The target is a phage ABA sandwich domain-containing protein from Janthinobacterium.

Target sequence: MKNHENKIAANKRLAELLGWTNIAEVGGALVGTPPAGAAESRGQALVPDWMSDWAAAGLLVVEHRVDLEWSHDGQDVVAIINRSDMYGKFPVLLGDFSTPDEAARAAVVRAVTELVGCS

Starting nanobody, numbered sequentially along the chain: EVQLVESGGGLVQPGGSLRLSCAASGFTFSEYGMSWVRQAPGKGLEWVATISDTGSLMWYVDSVKGRFTISRDNAKKSLYLQMNSLRAEDTAVYYCARLKTNKLKPLSPSDIDHRGQGTLVTVSS

None of these binders has been made or assayed, so all structures and outcomes are predictions.

## Mutant 1

Q: With the starting nanobody as the reference, what do S56L in CDR2 and K105R and L107K in CDR3 do?

A: The mutant is predicted to bind far more weakly. In the reference, S56 rests against target F90, K105 forms a salt bridge with target D85, and L107 has no stable contact. The mutant cannot be placed reliably on the target, so the cause is unclear.

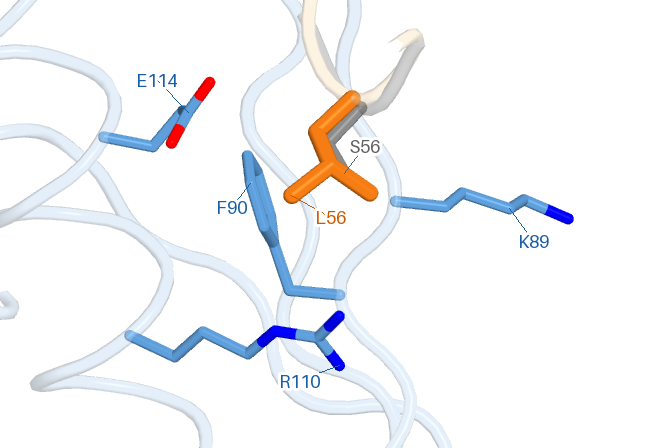
S56L near target K89, F90, R110 and E114, with the old side chain gray, the new one orange and target residues blue. Dashes in these pictures mark polar contacts in a single prediction; the text counts only contacts that most of the models share.

## Mutant 2

Q: What if K105R comes with G33V in CDR1 and T54N in CDR2?

A: Predicted binding is tighter, and this becomes the reference. R105 keeps the salt bridge to target D85 and adds packing against target M86, which may outweigh its approach to the target's positive R83. N54 only grazes target E114, where threonine made a hydrogen bond, and binder S52, D53 and L57 also lose touch with E114. V33 makes no lasting contact. No single change can take the credit.

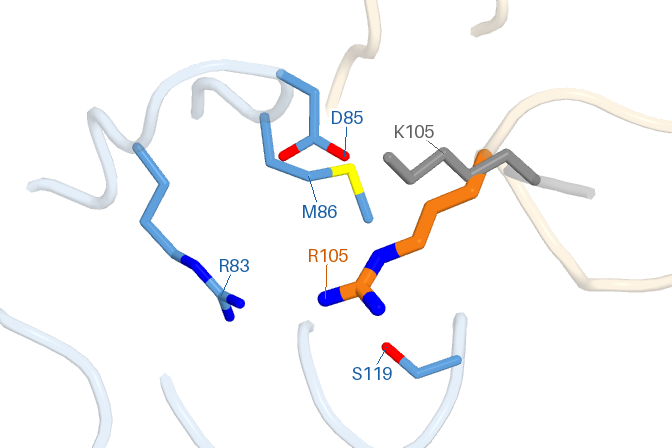
K105R with target R83, D85, M86 and S119.

## Mutant 3

Q: How do S56L and L107K fare on this background?

A: They are predicted to be helpful, and both carry forward. L56 gives up serine's hydrogen bond to target E114 but offers a hydrophobic partner to target F90, while K107 has no stable contact. Binder S52, D53 and L57 return to E114. This mutant differs from mutant 1 only by G33V and T54N, so context appears to matter greatly.

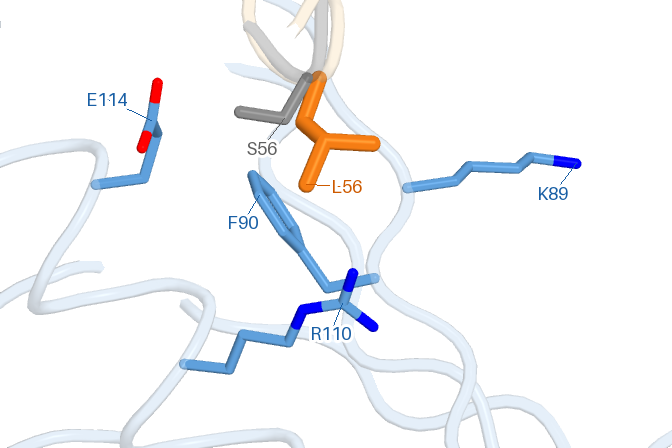
S56L beside target K89, F90, R110 and E114.

## Mutant 4

Q: What follows from W59K in CDR2 and R105W in CDR3?

A: Binding is predicted to be much weaker. The salt bridge to target D85 passes from binder position 105 to 59, replacing W59's hydrogen bond, and W105 lies against target M86 and S119. Binder S52 and L57 lose target E114. A salt bridge to D85 is apparently not enough by itself.

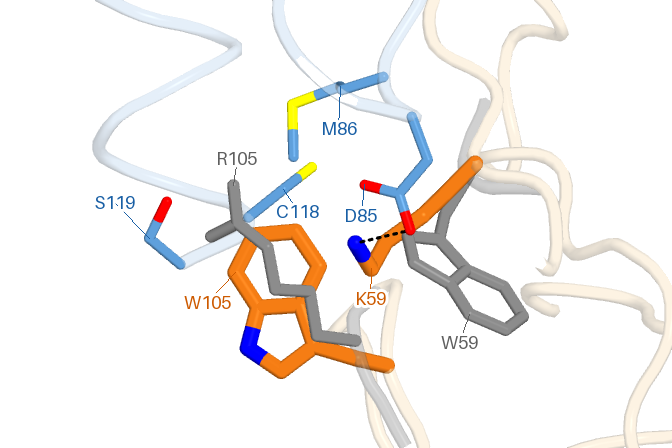
R105W and W59K with target D85, M86, C118 and S119.

## Mutant 5

Q: What about W59Y together with L104F in CDR3?

A: The pair is predicted to be very harmful. In the reference, W59 hydrogen-bonds to target D85 and covers target M86, while L104 sits against target C118. The new rings may fit these spots poorly, but no dependable complex emerges to show it.

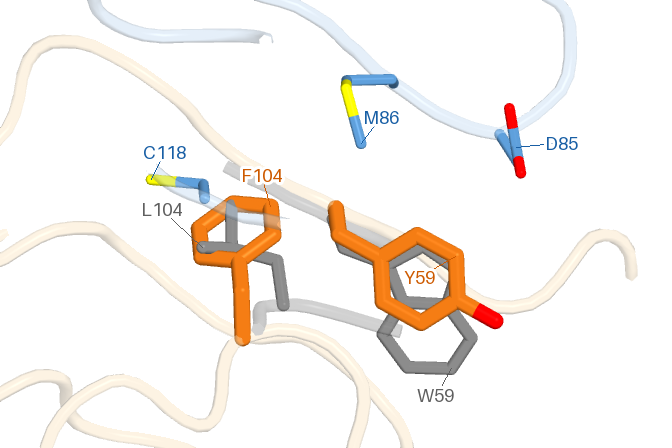
L104F and W59Y near target D85, M86 and C118.

## Mutant 6

Q: How does CDR2 respond to L57T and M58V?

A: The mutant is expected to bind far more weakly. Reference L57 nestles among target I81, F90, E114, L115 and C118, and M58 pairs its backbone with target Y87. The new arrangement is uncertain, though a small, polar threonine would plausibly underfill that largely hydrophobic patch.

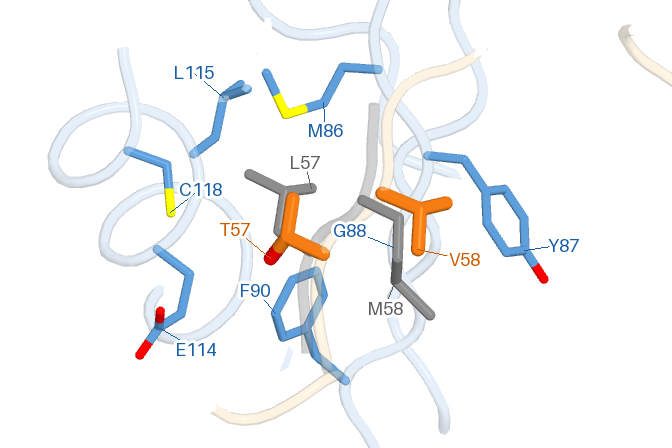
L57T and M58V with target Y87, F90, E114, L115 and C118.

## Mutant 7

Q: What happens with N54T, which restores the starting residue, plus N102K in CDR3?

A: This mutant is predicted to bind more tightly and takes over as the reference. N54 hydrogen-bonds to target E114 in mutant 3, and T54 keeps that bond while adding packing. K102 loses asparagine's bond to the backbone of target G117, only brushing it and C118. The threonine's packing may explain the gain, but neither change is tested alone.

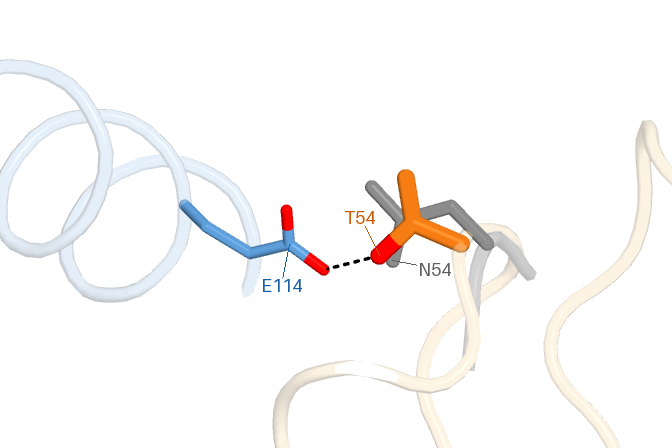
N54T beside target E114.

## Mutant 8

Q: What is the effect of T54A with K103M in CDR3?

A: Predicted binding weakens sharply. Alanine lacks threonine's hydroxyl and loses target E114, as do binder S52 and L57. M103 touches target C118 and S119 but lacks lysine's hydrogen bond to the S119 backbone. Either loss could matter.

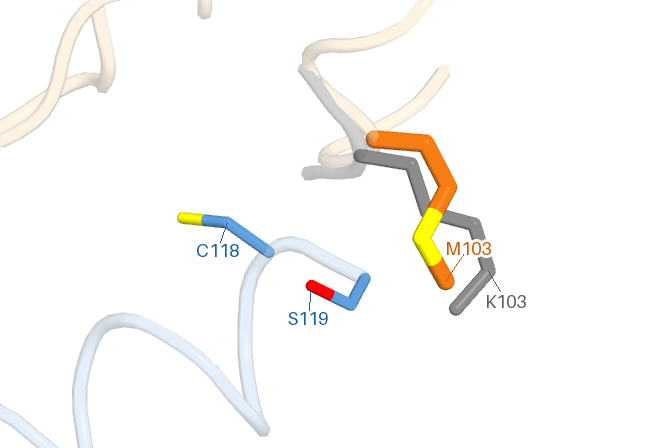
K103M with target C118 and S119.

## Mutant 9

Q: How do the CDR2 neighbours L56M and L57F compare with the reference?

A: They are predicted to be strongly harmful. Both reference leucines lean on target F90, and the mutant has no trustworthy placement. Phenylalanine may be too bulky for the space L57 fills, although methionine could share the blame.

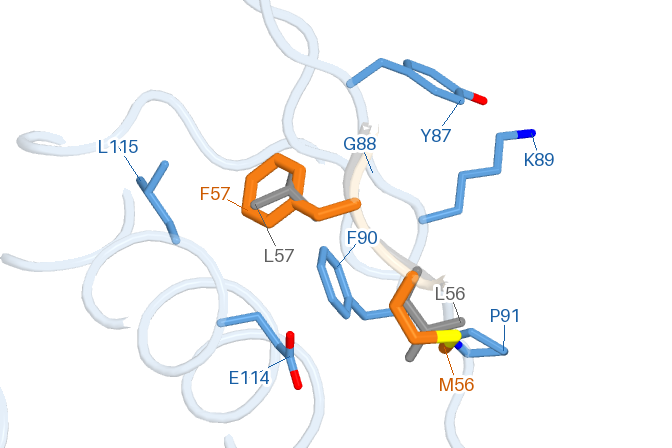
L57F and L56M near target Y87, F90, E114 and L115.

## Mutant 10

Q: What comes of combining S52Y, T54A and M58F in CDR2?

A: Much weaker binding is predicted. Reference S52 and T54 both hydrogen-bond to target E114, while M58 binds target Y87 through its backbone. The mutant's contacts are unresolved, but replacing both small hydroxyl residues probably disrupts the hold on E114.

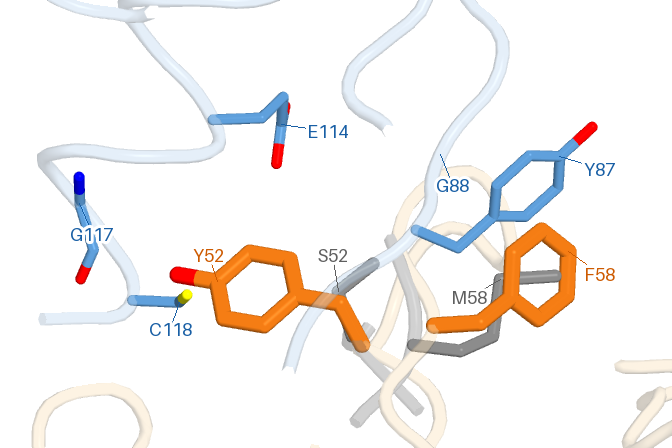
M58F and S52Y with target Y87, G88, E114, G117 and C118.

## Mutant 11

Q: Where do T54R, K102V and L104W lead?

A: Together they are predicted to be very harmful. In the reference, T54 bonds to target E114, K102 skims target G117, and L104 fits against target M86 and C118. Arginine might seem to suit a glutamate, but it or tryptophan could crowd the interface. Without a reliable structure, that remains a guess.

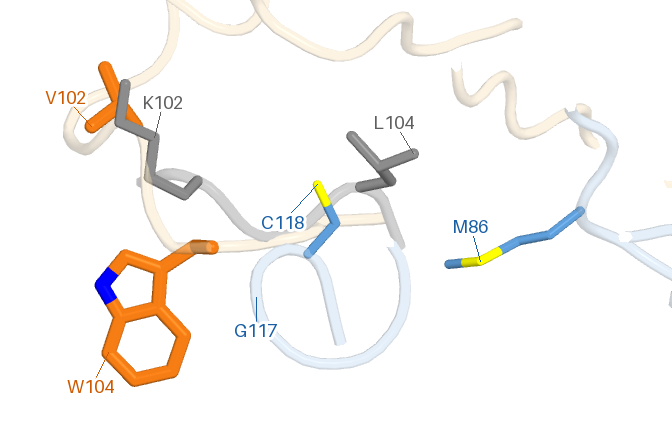
L104W and K102V, overlaid on the reference's pose, with target M86, G117 and C118.

## Mutant 12

Q: What do D53S and L56H do in CDR2?

A: They are predicted to be harmless, leaving binding about the same, and the reference stays. S53 removes a negative charge near target E114. H56 still lies against target F90 and adds a backbone hydrogen bond with target K89. The contacts do not explain why this brings no gain.

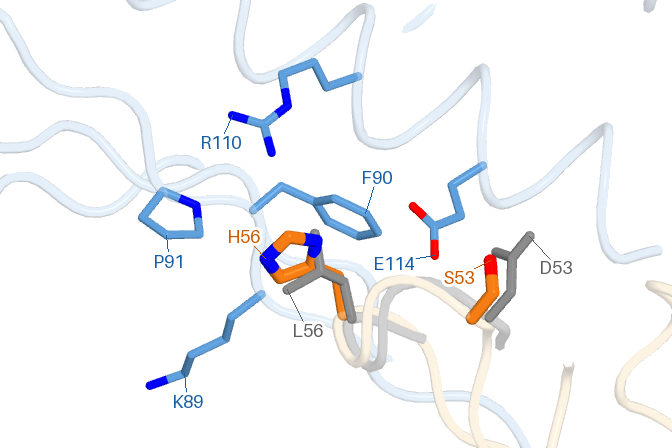
L56H and D53S near target K89, F90, P91, R110 and E114.

## Mutant 13

Q: How does the binder take L56W with R105M?

A: It is predicted to bind much more weakly. W56 extends from target F90 to P91, but neutral M105 cannot keep the salt bridge to target D85, and binder framework residue Y60 loses its backbone bond to D85. The looser hold on this aspartate is a plausible cause.

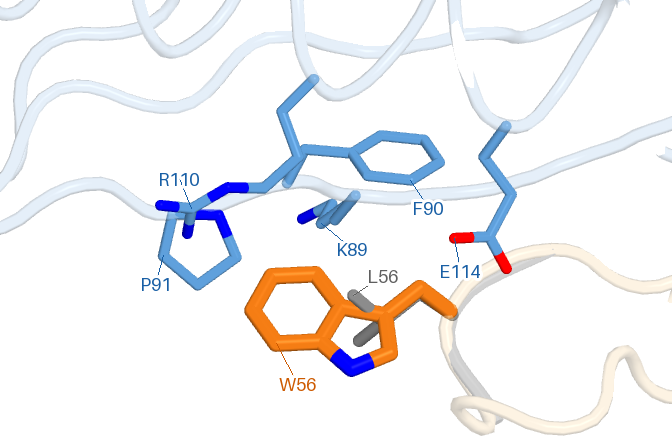
L56W with target K89, F90, P91, R110 and E114.

## Mutant 14

Q: What about M58L and L104I?

A: The pair is predicted to be harmful. L58 keeps the backbone bond to target Y87, and I104 keeps leucine's contacts with target M86 and C118. These unchanged contacts offer no explanation, though side-chain shape may matter.

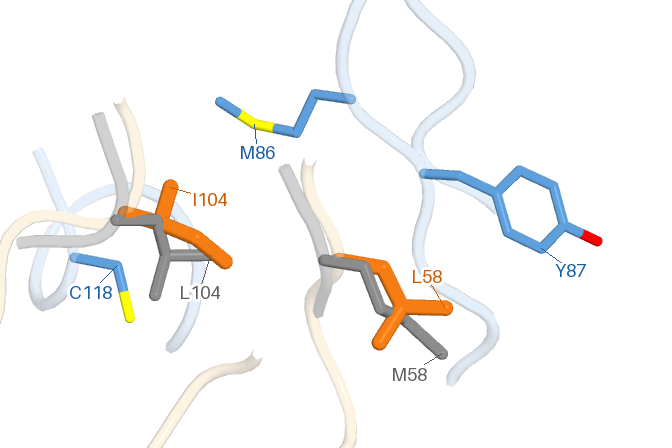
L104I and M58L beside target M86, Y87 and C118.

## Mutant 15

Q: What results from S52D, T54G and L56K in CDR2?

A: Predicted binding is far weaker. D52 touches target C118 but trades a hydrogen bond to target E114 for a nearby like charge, and G54 loses E114 altogether. K56 stays on target F90 while bringing positive charge near target R110. Lost bonds and repulsion probably combine.

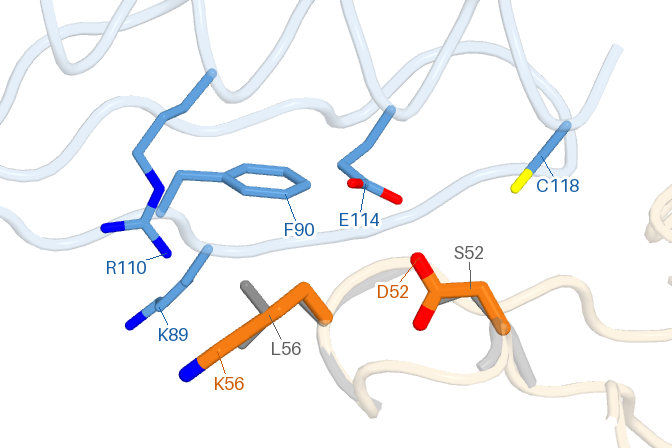
L56K and S52D with target K89, F90, R110, E114 and C118.

## What the target favors

The best design is mutant 7, which is predicted to bind far more tightly than the start. It carries G33V, S56L, N102K, K105R and L107K.

Its sequence: EVQLVESGGGLVQPGGSLRLSCAASGFTFSEYVMSWVRQAPGKGLEWVATISDTGLLMWYVDSVKGRFTISRDNAKKSLYLQMNSLRAEDTAVYYCARLKTKKLRPKSPSDIDHRGQGTLVTVSS

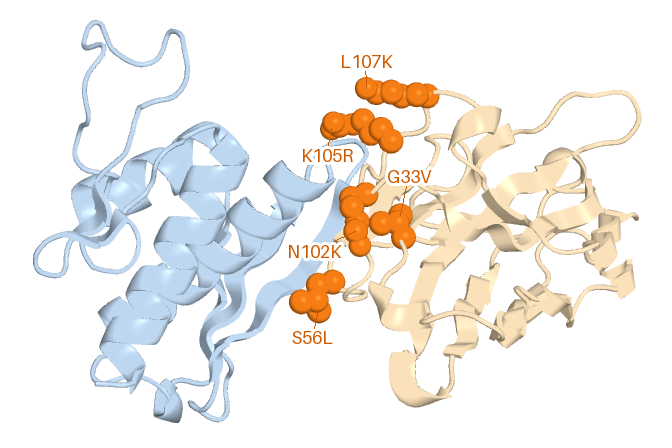
The whole final complex, with the target pale blue, the binder pale orange and side chains that differ from the start as orange spheres.

The predictions favor an interface carried by CDR2 and CDR3. In CDR2, they prefer small hydroxyl residues at 52 and 54 for target E114, leucine at 57 for the hydrophobic patch around target F90 and L115, and tryptophan at 59 for target D85 and M86. Position 56 meets F90 with leucine, or with histidine when D53S accompanies it. In CDR3, they favor lysine at 103 for target S119, leucine at 104 for target M86 and C118, and arginine at 105 for target D85. Backbone bonds from binder M58, Y60 and L104 to target Y87, D85 and C118 complete the fit.

Because the changes come in groups, these preferences are inferences. The predictions argue against giving up the hydrogen bonds at binder 52 and 54, removing the positive charge at 105, reshaping the leucines at 57 and 104, or adding like charges beside target E114 and R110.